Engineer: The target is a fungal pectate lyase, an enzyme that cleaves pectin, and the binder is an 86-residue minibinder.

Target: MFSKPTFAAAAVLAALPTALGCLGYEGGLPTPTSTKKISAPIYVRAGQVFDGGWAKYDRSPTSCNGQQEGGEKDTAFVLEKGATLRNVIIGKTAGEGVYCLGGGCNIEFVWFEDVCEDAISIKEDKAGDVTWIVGGGAYHASDKIIQHNGCGKVNIINFYAEDYGKVYRSCGTCQKCAREVYVEGVTARKGGEVVGITKANGDKATLKNVCTDAKTPCQNYSGPGVKDGAC

Starting binder: MILEGKKGSKRFRRSLEIFKRVLSKNVPRQIKLSFIKNLIYLAKKNKSLEAAKELEEYVKSNPELKDPEVEKQFKEAIKELEELQQ

Structure prediction before any mutation:
Amino acid sequence: MFSKPTFAAAAVLAALPTALGCLGYEGGLPTPTSTKKISAPIYVRAGQVFDGGWAKYDRSPTSCNGQQEGGEKDTAFVLEKGATLRNVIIGKTAGEGVYCLGGGCNIEFVWFEDVCEDAISIKEDKAGDVTWIVGGGAYHASDKIIQHNGCGKVNIINFYAEDYGKVYRSCGTCQKCAREVYVEGVTARKGGEVVGITKANGDKATLKNVCTDAKTPCQNYSGPGVKDGAC
Amino acid sequence: MILEGKKGSKRFRRSLEIFKRVLSKNVPRQIKLSFIKNLIYLAKKNKSLEAAKELEEYVKSNPELKDPEVEKQFKEAIKELEELQQ
């Protein structure tokens, strides 16, 4: 009579890198408290706080034209230097999401349900200016979520990205200057690199506690669209 | 690291750990307060009274984080969560 001891093969996969070396915000688009249709960008002045109370903002008519470069008039929100935007969901009909003009913006728990062009563009900031992107997330960005055109620093903390080209891109065709990005506690899935920079311009990137399936989380470029190894 | 079995979601625990690291940096106070408000929101979403109380005790131990709006949100969240346990 044959008896085999039965071994339960326990695969110990619990708490792998996500628990020990990877801390990231786990998705989940907030349920909108209401939907607001806007026919033009909402401008947030320096020192002002716009708190959307978790409402969703849709451009109506749509300003999303999937193949044409957008501008300020195609955004949902335009932030002046020192302005704060918080607790909003940006709908799919905005051609551009949020412009931060001059840097020094605070973008707090802002969600992009379906990114048309760029979700967030930081423009005209100078060395020493610091923009904070804290919380929130973005879905379905065919190219970039966060485009950095100016010359300052961008902090991206506690952010979720899914189905994207790049989470952050230092502009390859803009004014030549050293740009800086700090990324912590970010989850980036089903996309390309987390950050793209140009080290030859003096760009610096710091990535901490990033949860990603990206093969090259920090991508160096030697020219516009010309990949040149890891950072 | 938070021990397994503590109340609260994985999302709450990850965000709390990020916040603790952010607290030690030169981050604007407004941003720190926004983090706390979002953590209160997560404790409510997860219906976790234990997470809300843990967060409140942590915030109370950091005097620079004292804020009337945050205190109001803690009071409201804890009351709501206590009522859910009836």

What is the site like?

Analyst: Two binder helices face target strands bearing E108, W132, V134 and E184, and a loop running through L23, Y25 and E26. All structures and binding effects here come from computation rather than measurement.

Engineer: Would you expect M1A/P28S to destabilise the complex?

Analyst: Yes, it is likely destabilised severely. Binder M1 has no lasting target contact, while P28, between the helices, rests against target W132. The variant cannot be placed reliably. Serine may sacrifice proline's rigidity and nonpolar surface, but the edits are not separated.

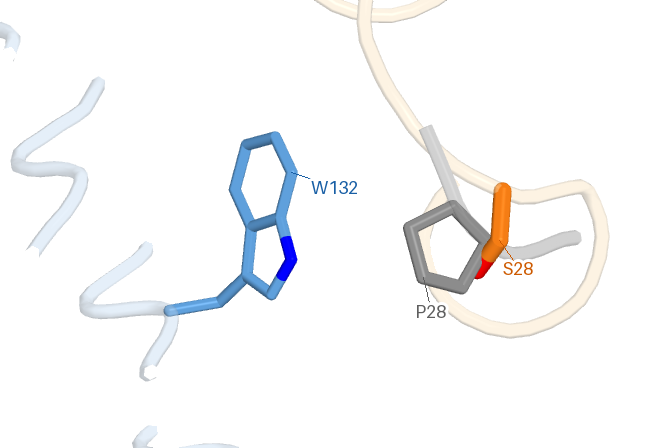
P28S beside target W132, with the old side chain gray, the new one orange and target residues blue. In every panel, a dashed line is a polar contact in that particular model; only those that persist from model to model count as bonds in the text.

Engineer: Does K25V leave binding intact?

Analyst: No, it is predicted to impair binding badly. Binder K25, in the same loop, lies against target Y182, near the like charge of K208. Short, branched valine may suit this loop poorly, but its placement is too uncertain to tell.

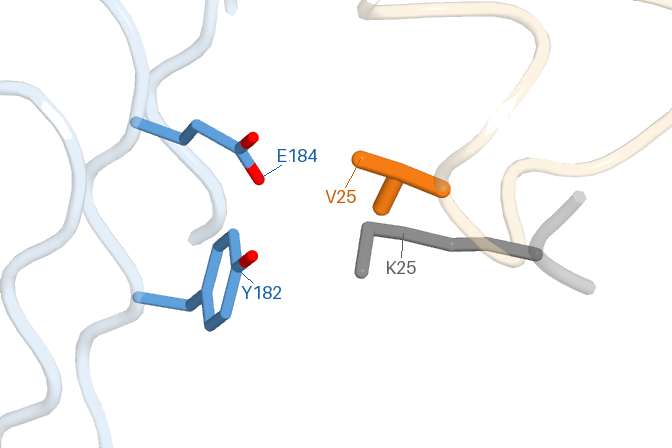
K25V with target Y182 and E184.

Engineer: Suppose someone swapped in R11L. Would that be an upgrade?

Analyst: No, a predicted downgrade. In the binder's first helix, R11 touches target Y25 and hydrogen-bonds to the G27 backbone. No dependable arrangement emerges with leucine, whose side chain cannot make that bond.

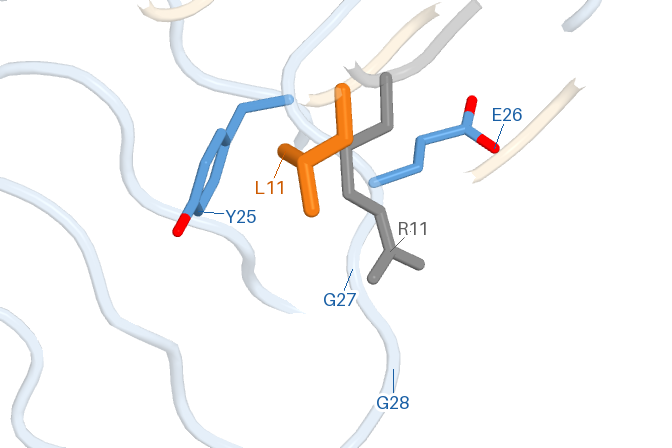
R11L with target Y25, E26, G27 and G28.

Engineer: Does R21L/N38I disrupt association with the target?

Analyst: Yes, modelled association is heavily disrupted. Binder R21 forms a salt bridge with target E184, and N38, in the second helix, meets target F109. The new contacts are unresolved. Leucine cannot form the bridge, though either edit could be responsible.

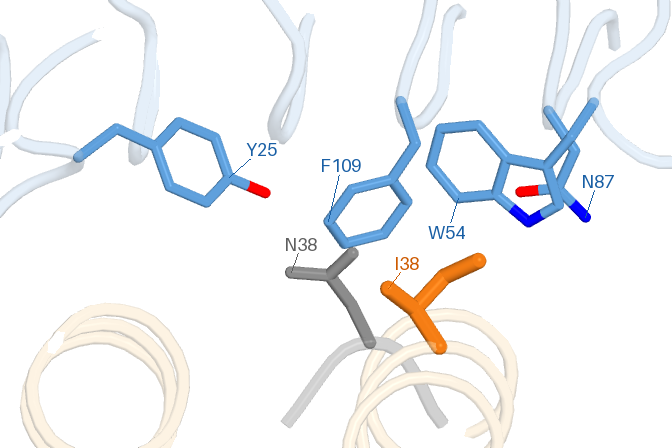
N38I with target Y25, W54, N87 and F109.

Engineer: Would you expect F35L to destabilise the complex?

Analyst: Yes, it is likely destabilised. Binder F35, in the second helix, sits against target V134 and N158. The variant's position is uncertain; leucine stays hydrophobic but may cover this patch less well than a broad ring.

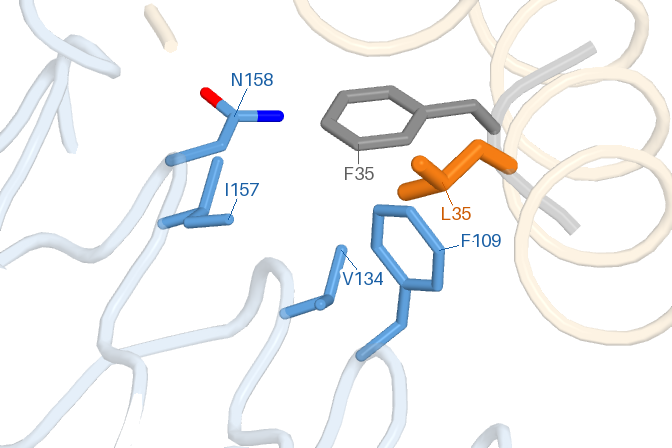
F35L laid onto the earlier pose, with target F109, V134, I157 and N158.

Engineer: Does K25R/I31L leave binding intact?

Analyst: No, predicted binding suffers. Binder R25 keeps target Y182 but lies near another positive residue, K153. In the second helix, L31 retains target N106 and E108 while trading V134 for W132. Binder K37 also leaves the like charge of target R86. These shifts do not clearly explain the loss.

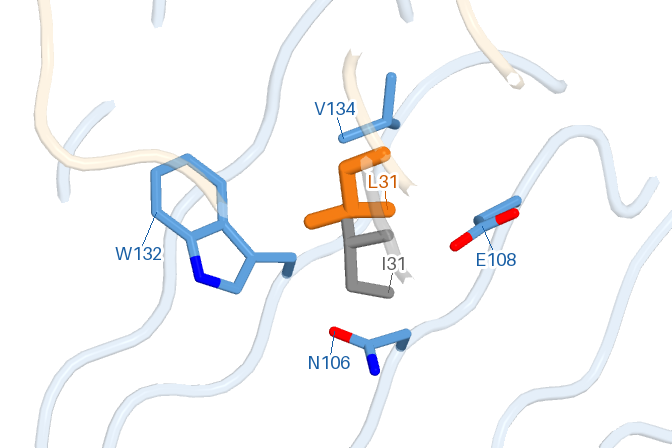
I31L with target N106, E108, W132 and V134.

Engineer: Would swapping in K10Y/R21H be an upgrade?

Analyst: No, the prediction is a downgrade, with no trustworthy binding geometry. Binder K10, in the first helix, touches target E26, and R21 pairs with target E184. Tyrosine and mostly neutral histidine remove positive charge beside both acids, a plausible cost that cannot be apportioned.

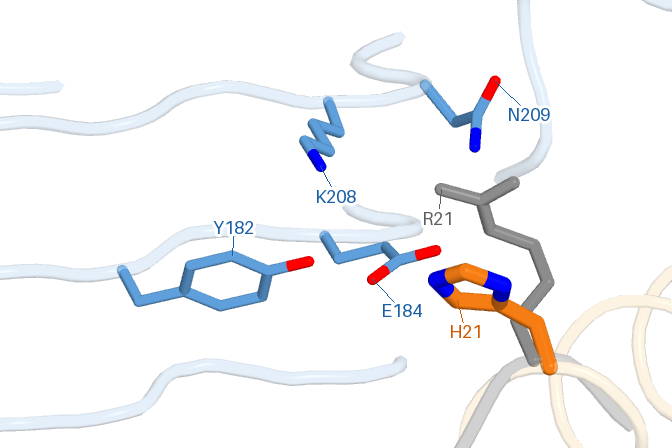
R21H laid onto the earlier pose, with target Y182, E184, K208 and N209.

Engineer: Does K47E disrupt association?

Analyst: No, predicted association is strongly promoted, and this replaces the starting design as the running best. Neither lysine nor glutamate at this binder loop position keeps a target contact, although binder Y41 now reaches target W54. The charge reversal may act indirectly; the contacts do not show how.

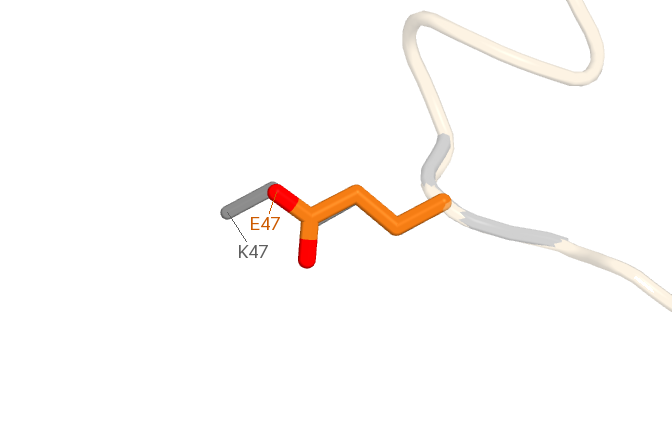
K47E with the old binder laid onto the new pose and no target residue close enough to draw.

Engineer: Would you expect K25E on top of that to destabilise the complex?

Analyst: Yes, it is likely destabilised greatly, so only K47E stays. Binder K25 sits near target K208, where a negative charge might seem helpful. Yet the variant has no reliable placement, and simple charge matching does not explain it.

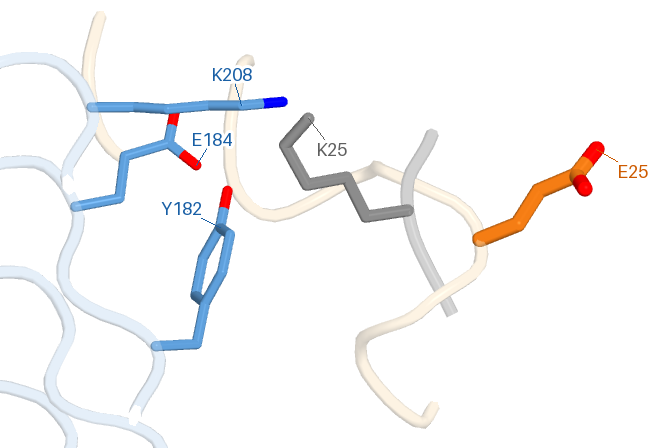
K25E laid onto the earlier pose, with target Y182, E184 and K208.

Engineer: Does I2A/R11N leave binding intact?

Analyst: Yes, and it improves predicted binding, so both edits join the running best. Binder A2 grazes target G27 and G28, where I2 had no persistent contact. N11 gives up arginine's contact with target W111 and bond to G28, but keeps Y25 and the backbone hydrogen bonds to E26 and G27. Binder R14 gains target G24. Unlike leucine, asparagine can bond to exposed backbone, which may matter, though neither edit earns sole credit.

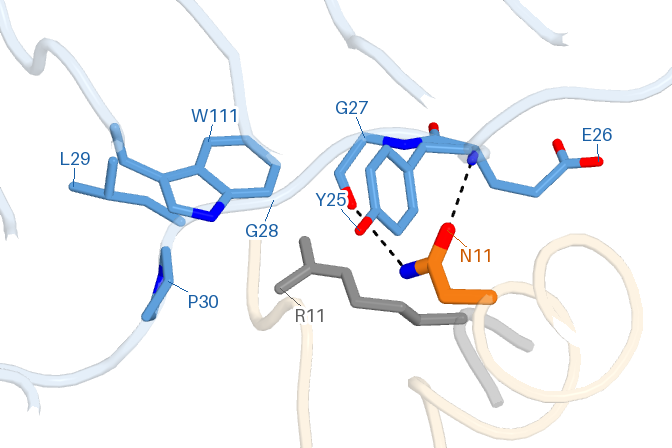
R11N with target Y25, E26, G27, G28, L29, P30 and W111.

Engineer: Suppose someone swapped in I31Y/S34A. An upgrade?

Analyst: No, a large predicted downgrade. Binder I31 nestles against target W132 and V134, while S34 hydrogen-bonds to target E108. Tyrosine may crowd the patch, and alanine lacks the hydroxyl. With the variant's geometry unresolved, either could be the cause.

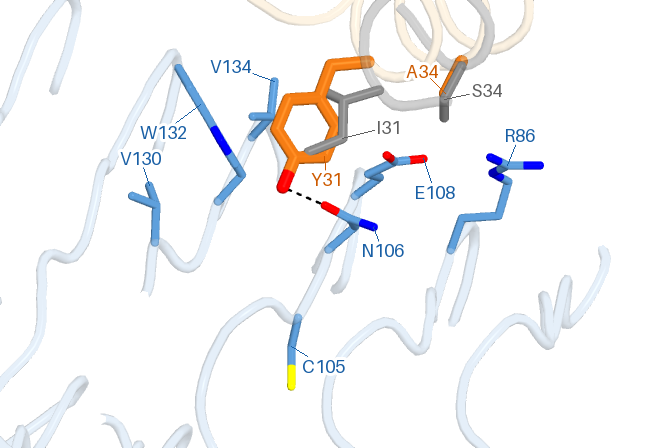
I31Y/S34A with target R86, C105, N106, E108, V130, W132 and V134.

Engineer: Does I18L/K25E disrupt association?

Analyst: No, modelled association is promoted, and both edits carry forward. In the first helix, binder L18 keeps isoleucine's contacts with target L23 and G185 and adds I157, N158 and E184. E25 loses lysine's hydrogen bond to target Y182 and no longer engages the target. Binder R21 settles against E184, near K208, while binder R14 and E17 lose target G24 and L23, respectively. Leucine's different branching may fit better, but K25E, harmful earlier, also arrives in a background now containing I2A/R11N, so the credit is uncertain.

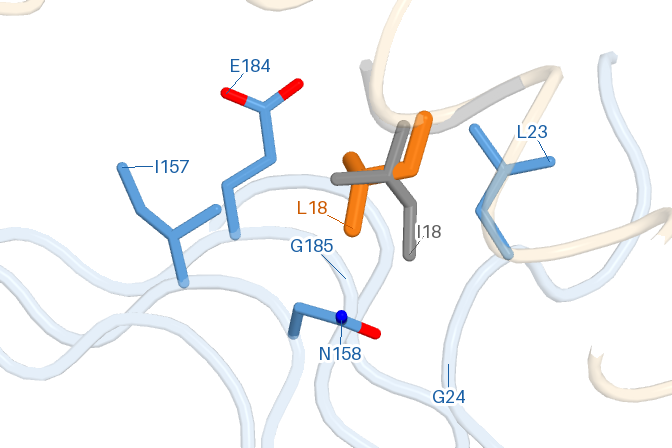
I18L with target L23, G24, I157, N158, E184 and G185.

Engineer: Would you expect L3F to destabilise the complex?

Analyst: Yes, it is likely destabilised. Binder L3, near the N-terminus, tucks against target Y25, G28, L29, P30 and W111. Phenylalanine keeps only G28, and binder R14 loses its packing with target E26. The rigid ring probably does not fit leucine's niche.

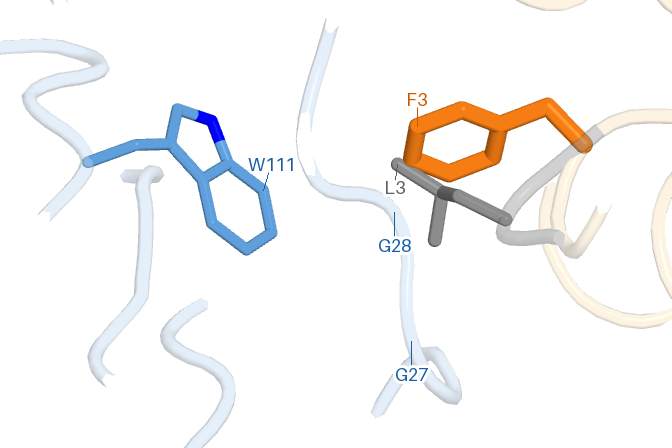
L3F with the old binder laid onto the new pose, showing target G27, G28 and W111.

Engineer: Does K10R/F35T leave binding intact?

Analyst: No, computed binding is badly impaired, and the new contacts cannot be trusted. Binder K10 touches target E26, and F35 now spans target F109, V134 and N158. Arginine preserves the charge, whereas threonine removes the ring, making it the likelier but unproven cause.

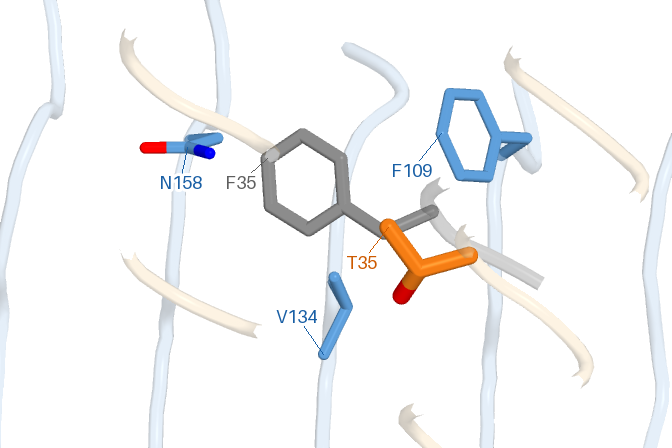
F35T with target F109, V134 and N158.

Engineer: Would F35T alone be an upgrade?

Analyst: No, a steep predicted downgrade, again without a dependable placement. Small, polar threonine presumably cannot cover target F109, V134 and N158 as phenylalanine does. This edit suffices for a large loss, leaving K10R's own effect unknown.

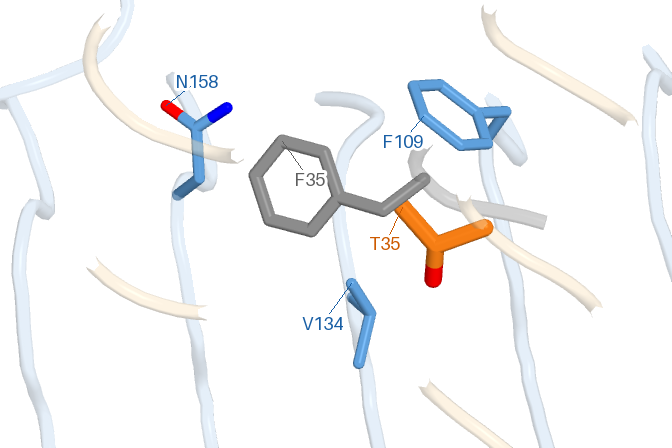
F35T as a single edit, with target F109, V134 and N158.

Engineer: Which design is best overall?

Analyst: The one carrying I2A/R11N/I18L/K25E/K47E, predicted to bind far better than the start, with a confidently modelled interface.

Final binder: MALEGKKGSKNFRRSLELFKRVLSENVPRQIKLSFIKNLIYLAKKNESLEAAKELEEYVKSNPELKDPEVEKQFKEAIKELEELQQ

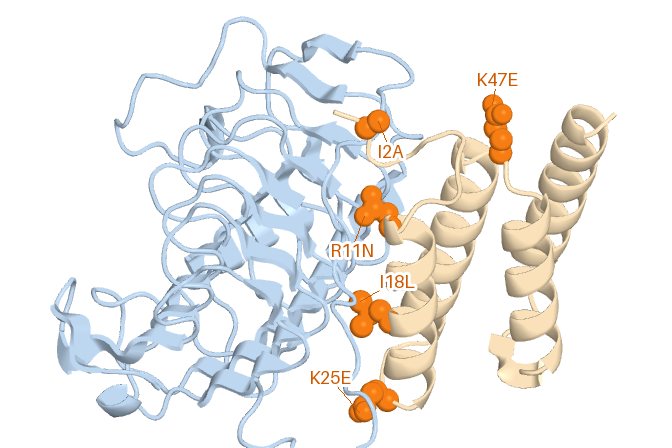
The final complex, with the target pale blue, the binder pale orange and side chains that differ from the start as orange spheres.

Engineer: What does this target want from a binder?

Analyst: The predictions favor well-fitted hydrophobic side chains: binder L3 against target P30 and W111, L18 between target L23 and I157, and F35 over target F109 and V134. Binder P28 and I31 cover target W132, though the steps change them only in pairs.

Around these, the favored design has polar partners: binder N11 and R14 for the target's loop backbone, K10 beside target E26, R21 for target E184, and Q30 and S34 for target E108. Their individual contributions are less certain. Glutamate at binder position 47 is favored despite lacking direct contact.

The predictions argue against phenylalanine at binder position 3, leucine at 11 and shrinking F35. Position 25 calls for caution: valine and glutamate each fare badly alone, and glutamate succeeds only alongside other edits.